The target is a YARHG domain-containing protein from the bacterial family Stappiaceae. Its binding site is made mostly of loops, with a few strand residues and a C-terminal tail rich in aromatic side chains.

Target sequence: MAVAGAALALSAVQPAMAQSGRPDTRSMTCAQVQALISQRGGVVLSTGQHTFDRYVANRNFCQHGEILKRDYVPTRDNNRCYVQRCANNQPFYFD

The starting design was a helical minibinder of 89 residues: SKKEEKAKRLLREFYNAISGYNKEEEIKKLIKKLSDEDVENIIRVTERYMKKIKEFSKPKDEEEEFQYEKQYGNLYSIYLFLKKRLKNQ

The two are predicted to dock like this:
């Protein structure tokens, strides 16, 4: 109940993978994106109208067996905002 | 079939482009090189994968579910770019 102090809204927002309200990098500055990632350690961000991924502050936020990979995302003030994500060698599940 | 294998190879090129930072520019370049038949074949393969994700995939955990949703979003974005090309032609 204390964790759910704004409980209905927060607990009803659901797992990160189902959230339609995730922050969109295109409406943020690069500094804001990087600060959010640093603050949360790992966060799912929209990078386009239908595209999204999870970005991490460092390797400690990756699963065992994943590697830290450099990436770039579009932001309001920088279309090549440097970010990091976790990766394994699985680019297509259905092939 | 050779047509299906070509369409899958081209879809992989689009998939790599959609995950890049200049995705719209890269997608437009790829689309301009294609015949209408190539575009139609890629659309059919893309629709098939999207259908498989929505109707037949049972993710074993939350990570696999996330990857399916990510892949669906990428495929849907590619699908929209390709449909727009056919509409404009």

All structures, and all verdicts on whether a change helped binding, came from computation rather than measurement. Each variant made two changes to the best design so far, the incumbent, and was compared with it, so every outcome belongs to a pair.

## Variant 1: Arg12 and Tyr21

The binder's arginine 12 and tyrosine 21 were both changed to leucine. Arg12, in helix 1, had touched the target's Phe92 and formed a salt bridge with Asp95. Tyr21, in a loop, had rested against the target's Tyr72 and Arg80, hydrogen bonding to the latter.

The pair was predicted to be deleterious. Leu12 met target Phe94 and Leu21 kept the tyrosine's neighbours, but the salt bridge and hydrogen bond were gone. The added hydrophobic contact probably could not replace them.

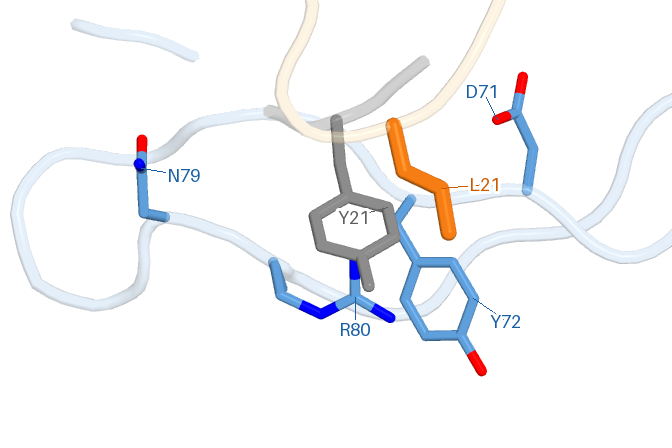
Tyrosine 21 to leucine, with the old side chain in gray, the new one in orange, and target Asp71, Tyr72, Asn79 and Arg80 in blue. Dashes in these pictures mark polar contacts in a single prediction; a bond that most other predictions lack is treated as absent in the text.

## Variant 2: Ile53 and Phe66

Isoleucine 53 was changed to valine and phenylalanine 66 to tyrosine. Ile53, in helix 3, had touched target Phe94, while Phe66, in helix 4, lay against the target's strand residues Val44, Phe52 and Asp53.

This was predicted to be strongly deleterious, and the binder could no longer be placed reliably on the target. An extra hydroxyl may have been hard to bury against the strands, or the shorter valine may have left a gap.

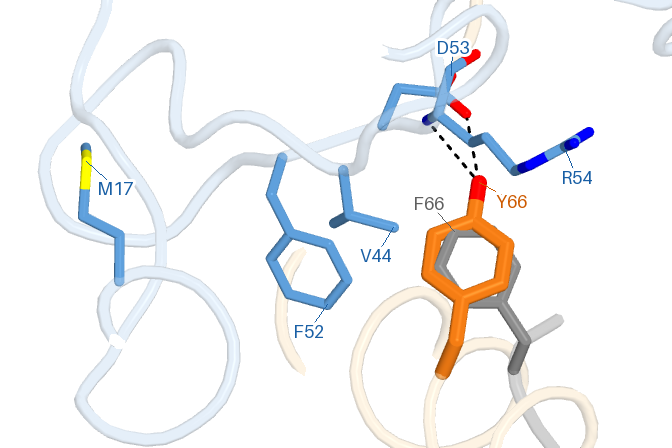
Phenylalanine 66 to tyrosine, with target Val44, Phe52, Asp53 and Arg54.

## Variant 3: Glu62 and Gln67

In helix 4, glutamate 62 went to aspartate and glutamine 67 to serine. Neither original residue had a consistent partner on the target.

The changes were predicted to be strongly deleterious, leaving no trustworthy model of the complex. The contacts do not explain this, although both new residues favor helices less than those they replaced.

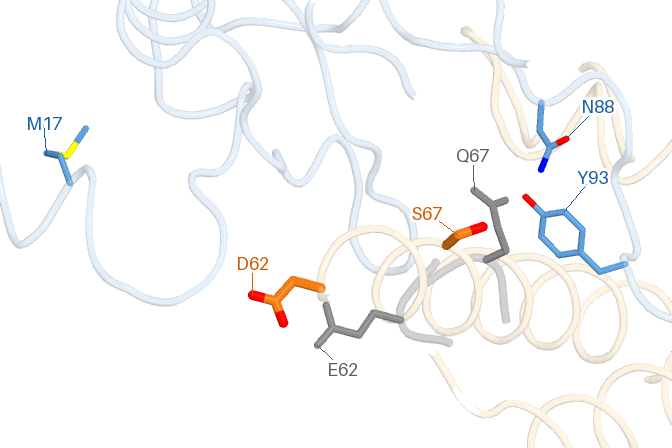
Glutamine 67 to serine and glutamate 62 to aspartate, with target Met17, Asn88 and Tyr93.

## Variant 4: Ser19 and Lys52

Serine 19, in helix 1, was changed to lysine, and lysine 52, in helix 3, to tyrosine. Neither had been in regular contact with the target.

The variant was predicted to be beneficial and became the incumbent. The new residues made no lasting contact either, but binder Gln67 gained a hydrogen bond to target Asn88, and binder Arg12 left target Phe92. The benefit may have been indirect, since these contacts offer no clear cause.

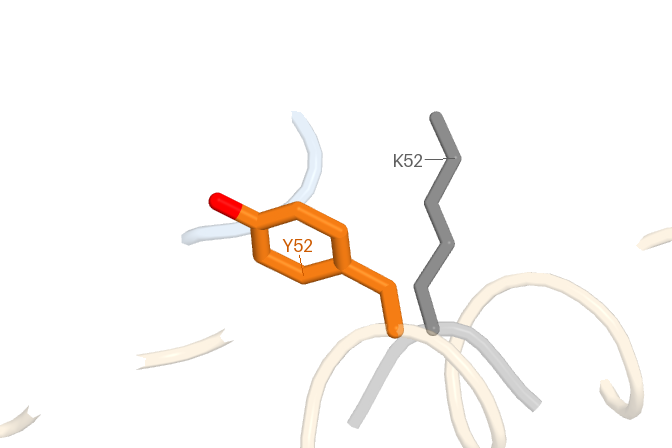
Lysine 52 to tyrosine, with no target residue near enough to be drawn.

## Variant 5: Lys70 and Ser77

Next came lysine 70 to asparagine and serine 77 to tyrosine, both in helix 4. Lys70 had lain against target Phe52 and Asp53, forming a salt bridge with the aspartate. Ser77 had only grazed target His50 and Thr51.

The combination was predicted to be strongly deleterious, and no convincing binding arrangement emerged. Asparagine lacks the reach and charge of lysine, which may have mattered at Asp53, and tyrosine may have been too bulky for the serine's place.

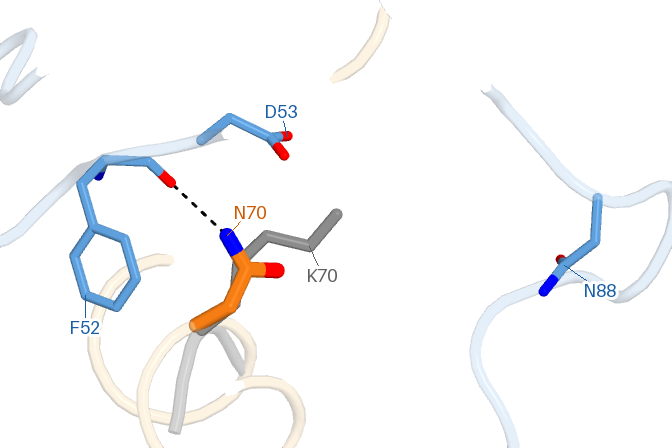
Lysine 70 to asparagine, with target Phe52, Asp53 and Asn88.

## Variant 6: Leu11 and Glu63

Leucine 11 was changed to phenylalanine and glutamate 63 to tyrosine. Leu11, in helix 1, had just brushed target Phe94. Glu63, in helix 4, had no stable contact, though in the starting design it sat near the like charge of target Glu66.

This pair was predicted to be beneficial, and both changes joined Lys19 and Tyr52 in the incumbent. Phe11 settled against target Phe94, while Tyr63 lay against target Gln63 and Glu66 and hydrogen bonded to the glutamate. The larger ring at 11 plausibly filled space better, and the tyrosine may have turned a repulsion into an attraction.

Elsewhere, binder Tyr52 reached target Phe92, and binder Arg12 hydrogen bonded to the backbone of target Asp95. Binder Gln67 traded its bond to target Asn88 for contact with Pro91.

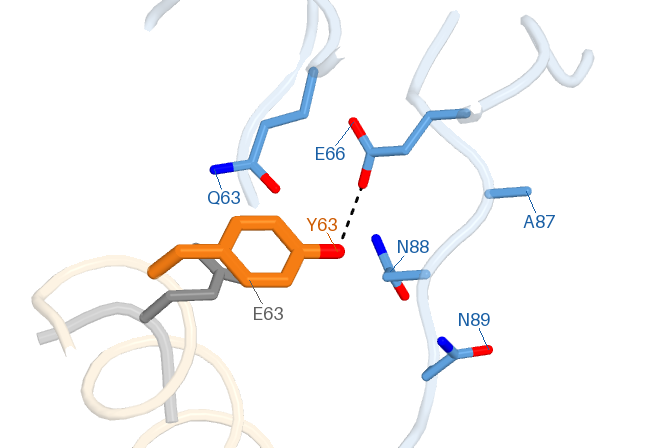
Glutamate 63 to tyrosine, with target Gln63, Glu66 and Asn88.

## Variant 7: Glu64 and Glu69

Helix 4 received glutamate 64 to aspartate and glutamate 69 to lysine. Glu64 had leaned on target Pro91, and Glu69 had made glancing contact with target Phe52.

The result was predicted to be deleterious. Asp64 lost the proline, presumably because it is a carbon shorter, while Lys69 remained at the fringe of Phe52. Binder Tyr72 also lost a hydrogen bond to the backbone of target Val13, so the cost may have spread beyond the changed positions.

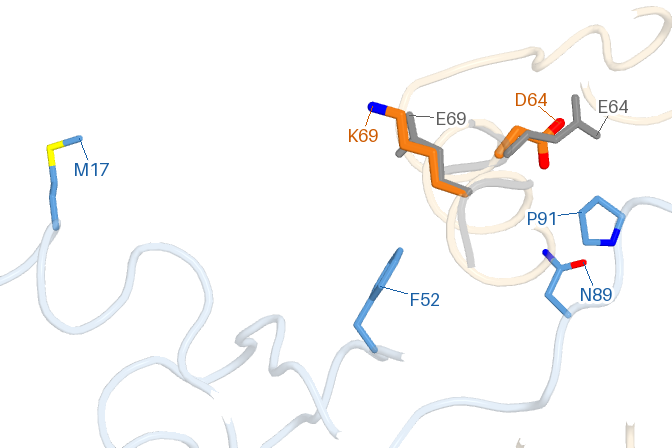
Glutamate 69 to lysine and glutamate 64 to aspartate, with target Met17, Phe52, Asn89 and Pro91.

## Variant 8: Leu75 and Tyr76

Further along helix 4, leucine 75 went to isoleucine and tyrosine 76 to lysine. Leu75 had touched target Phe94, and Tyr76 had spread across the target's Ala12, Val13, Gln14, Pro15 and His50.

Together they were predicted to be strongly deleterious. Ile75 still reached Phe94, but Lys76 kept only His50. A thin, charged chain was probably a poor substitute for a broad ring on this mostly nonpolar stretch, though the branched isoleucine may also have strained the helix.

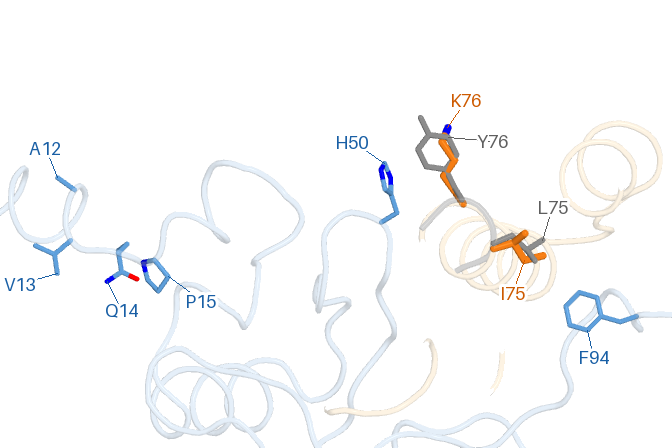
Tyrosine 76 to lysine and leucine 75 to isoleucine, with target Ala12 through Pro15, His50 and Phe94.

## Variant 9: Phe56 and Asn74

Phenylalanine 56 was changed to tyrosine and asparagine 74 to arginine. Phe56, in helix 3, had no persistent target contact, and Asn74, in helix 4, had skimmed target His50 and Thr51.

The variant was predicted to be roughly neutral, so the incumbent stayed. Tyr56 found no partner, while Arg74 formed salt bridges with target Asp53 and Asp95. The binder also shifted, parting its Lys8 from target Asp95 and its Phe11 from target Phe94. Gains and losses seem to have cancelled.

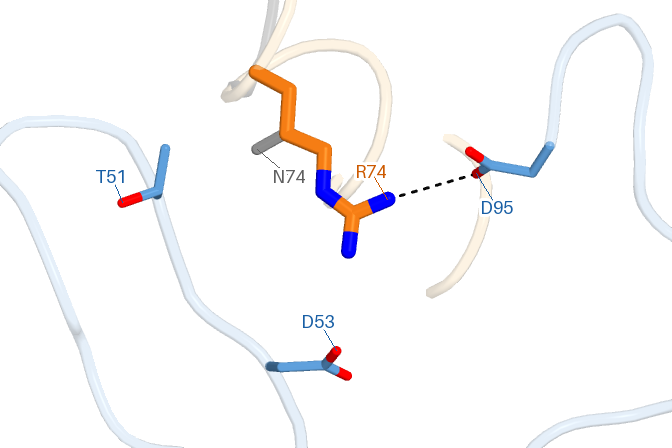
Asparagine 74 to arginine, with target Thr51, Asp53 and Asp95.

## Variant 10: Glu13 and Glu24

Glutamate 13, in helix 1, went to lysine, and glutamate 24, in helix 2, to asparagine. Neither had engaged the target consistently.

These changes were predicted to be about neutral and were not kept. Both new residues stayed off the interface, which probably explains the tolerance, although binder Lys23 lost touch with target Thr47 and binder Tyr72 with target Val13.

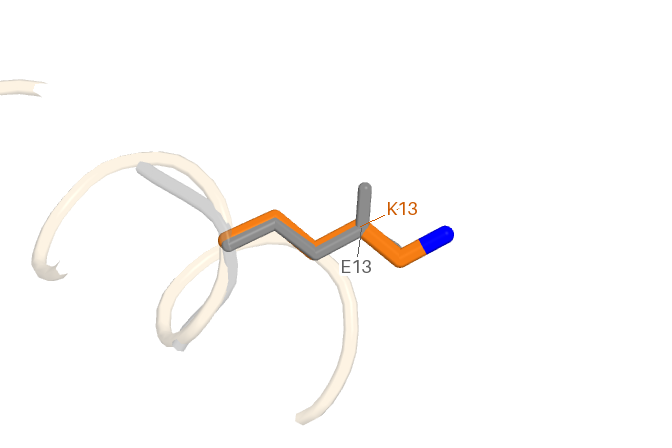
Glutamate 13 to lysine, with no target residue close enough to appear.

## Variant 11: Tyr76 and Ser77

Tyrosine 76 was changed to leucine and serine 77 to aspartate. The tyrosine had covered target Ala12 through Pro15 and His50, while the serine lightly touched target His50 and Thr51.

The effect was predicted to be strongly deleterious. Asp77 made firmer contact with Thr51, but Leu76, like the earlier lysine, held only His50. This suggests that position 76 needs the ring's size and shape, and that hydrophobicity alone is insufficient.

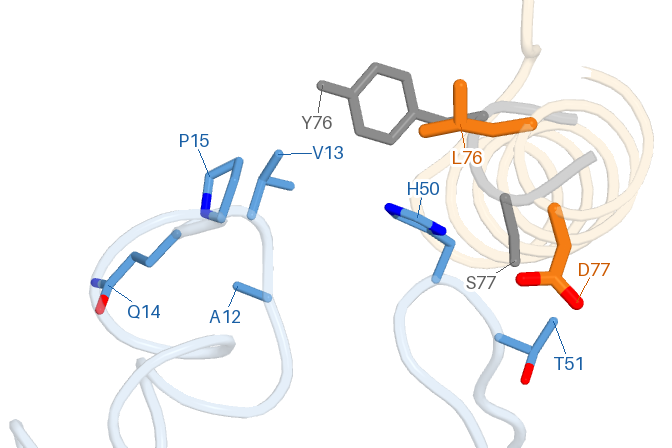
Tyrosine 76 to leucine and serine 77 to aspartate, with target Ala12 through Pro15, His50 and Thr51.

## Variant 12: Phe11 and Tyr49

This variant combined phenylalanine 11 to proline with tyrosine 49 to phenylalanine. Both old rings had rested on target Phe94. Tyr49, in helix 3, had also touched target Phe92 and hydrogen bonded to Asp95.

It was predicted to be strongly deleterious. Pro11 lost the target, and Phe49 kept its aromatic neighbours but had no hydroxyl for Asp95. The binder moved, and its Lys8 and Arg12 lost their bonds to that aspartate too. Proline probably distorted helix 1, compounding the missing hydrogen bond.

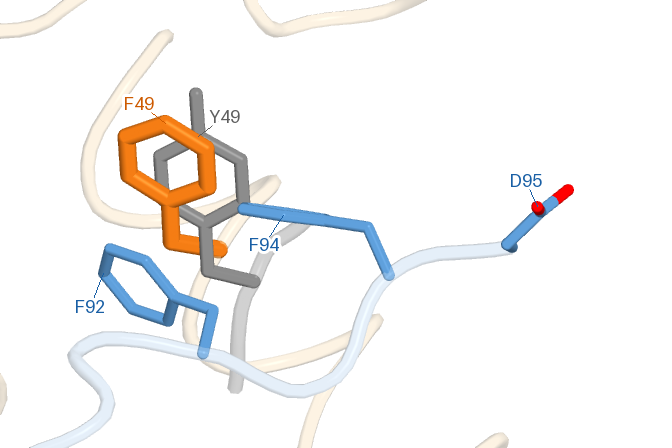
Tyrosine 49 to phenylalanine, with target Phe92, Phe94 and Asp95.

## Variant 13: Phe11 and Asn74

Phenylalanine 11 went to methionine and asparagine 74 to glutamine. Phe11 had sat against target Phe94, and Asn74 at the edge of target His50 and Thr51.

The pair was predicted to be strongly deleterious. Both new side chains touched Phe94, but the binder changed position and its Arg12 lost the bond to the backbone of target Asp95. Flexible chains may have held the target's tail less well than a rigid ring.

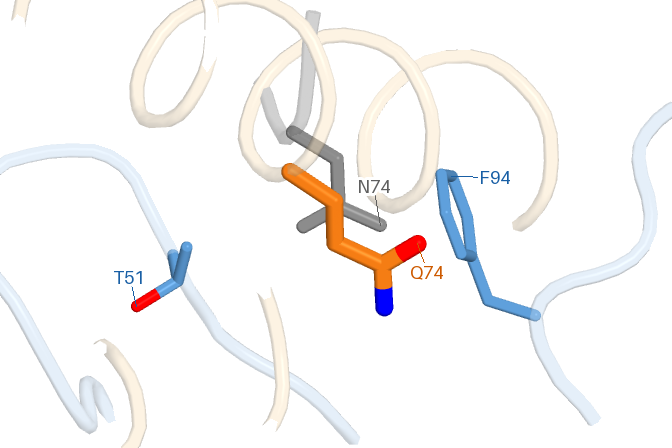
Asparagine 74 to glutamine, with target Thr51 and Phe94.

## Variant 14: Gln67 and Gln71

In helix 4, glutamine 67 was changed to methionine and glutamine 71 to asparagine. Both had contacted target Pro91, and Gln71 had also lain against target Phe92 and hydrogen bonded to its backbone.

This was predicted to be strongly deleterious, with the binder's placement left uncertain. Asparagine keeps the amide but may have been too short to reach the backbone. The loss of Gln67, also replaced in variant 3, could have contributed.

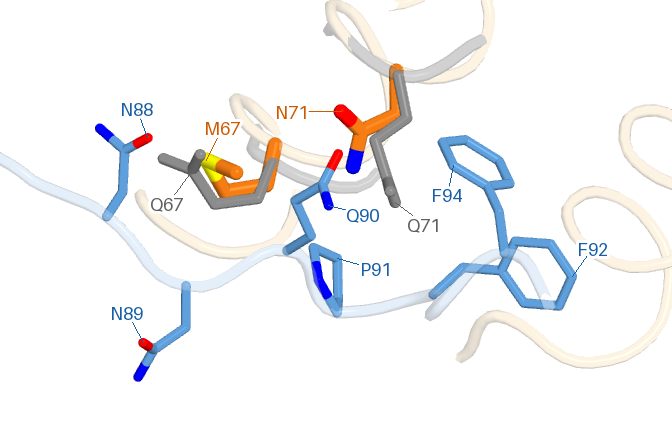
Glutamine 71 to asparagine and glutamine 67 to methionine, overlaid on the earlier design's pose, with target Asn88 through Phe92 and Phe94.

## Variant 15: Tyr63 and Tyr76

Tyrosine 63 went to valine and tyrosine 76 to leucine. Tyr63 had engaged target Gln63 and Glu66, and Tyr76 had spanned target Ala12 through Pro15 and His50.

The changes were predicted to be strongly deleterious. Val63 scarcely reached target Gln63 and lost the hydrogen bond to Glu66, while Leu76 again retained only His50. Both replacements were probably too small for the surfaces the rings had covered.

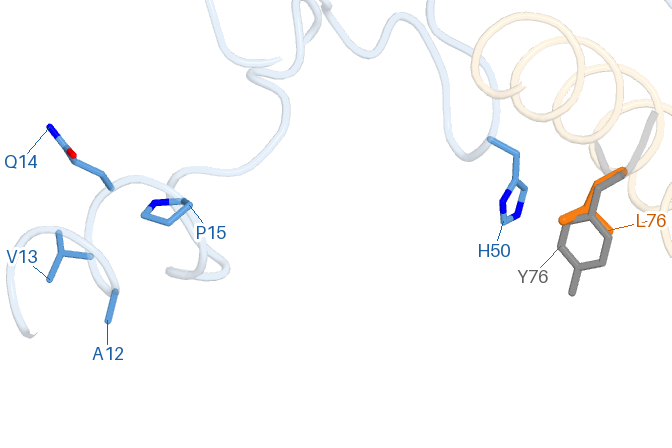
Tyrosine 76 to leucine, with target Ala12, Val13, Gln14, Pro15 and His50.

## Variant 16: Phe66 and Asn74

Phenylalanine 66 was changed to tyrosine and asparagine 74 to leucine. Phe66 had nestled among target Val44, Phe52, Asp53 and Arg54, whereas Asn74 had only marginal contact with target His50 and Thr51.

The variant was predicted to be strongly deleterious and gave no dependable complex. Tyr66 had now accompanied this outcome with different partner changes, which suggests, without proving, that the site has no room for its hydroxyl.

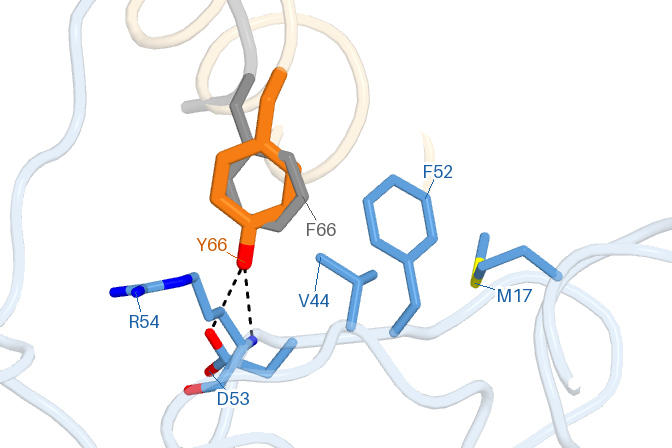
Phenylalanine 66 to tyrosine, with target Met17, Val44, Phe52, Asp53 and Arg54.

## Variant 17: Leu75 and Tyr79

Leucine 75 went to asparagine and tyrosine 79 to glycine, both in helix 4. Leu75 had pressed against target Phe94, while Tyr79 had touched target Ala12 and hydrogen bonded to Ser11.

These were predicted to be strongly deleterious, and the bound arrangement could not be modelled with confidence. A polar amide likely suited Phe94 poorly, while glycine removed a whole side chain and may have loosened the helix.

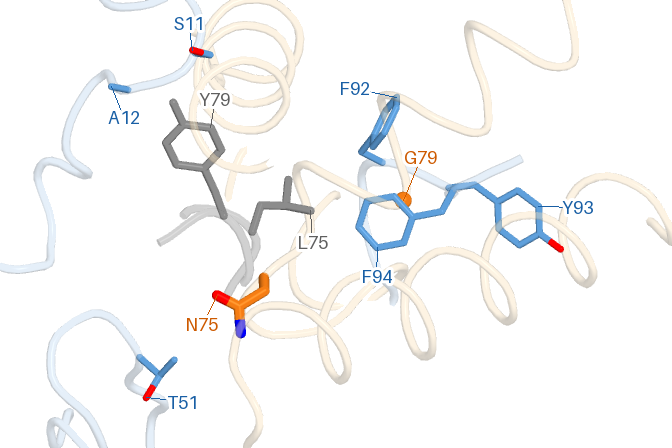
Tyrosine 79 to glycine and leucine 75 to asparagine, overlaid on the earlier design's pose, with target Ser11, Ala12, Thr51 and Phe92 through Phe94.

## The resulting design

The best design was variant 6, predicted to be a large improvement on the start. It carried leucine 11 to phenylalanine, serine 19 to lysine, lysine 52 to tyrosine and glutamate 63 to tyrosine.

Final sequence: SKKEEKAKRLFREFYNAIKGYNKEEEIKKLIKKLSDEDVENIIRVTERYMKYIKEFSKPKDEYEEFQYEKQYGNLYSIYLFLKKRLKNQ

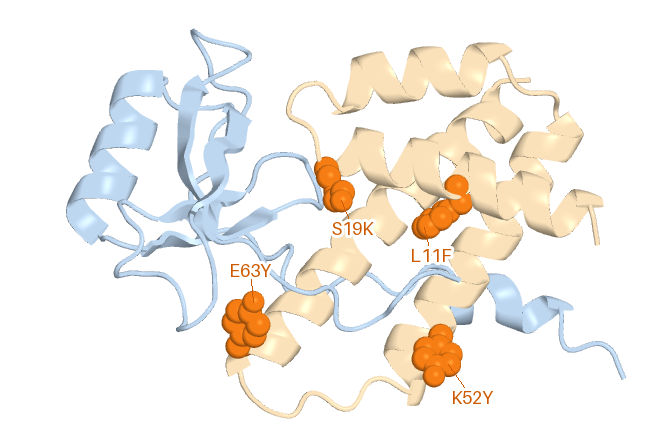
The whole final complex, with the target in pale blue, the binder in pale orange and the side chains that differ from the start as orange spheres.

## What this target wants

The predictions favor a binder that surrounds the target's Phe92 and Phe94 with rings and hydrophobic chains, here Phe11, Tyr15, Tyr49, Tyr52, Ile53 and Leu75. Polar groups complete that grip: the binder's Lys8, Arg12 and Tyr49 hydroxyl hold target Asp95, and its Gln71 reaches the backbone of target Phe92.

Helix 4 carries much of the rest. Although no change was tested alone, the predictions favor tyrosine at 63 beside target Glu66, phenylalanine at 66 against the strands, lysine at 70 facing target Asp53, and tyrosines at 76 and 79 along target Ser11 through Pro15.

They argue against replacing those rings with smaller or more flexible chains, adding a hydroxyl at 66, shortening the polar side chains of helix 4, or placing proline or glycine within helices. Even new salt bridges brought no predicted gain when existing contacts were lost along the way.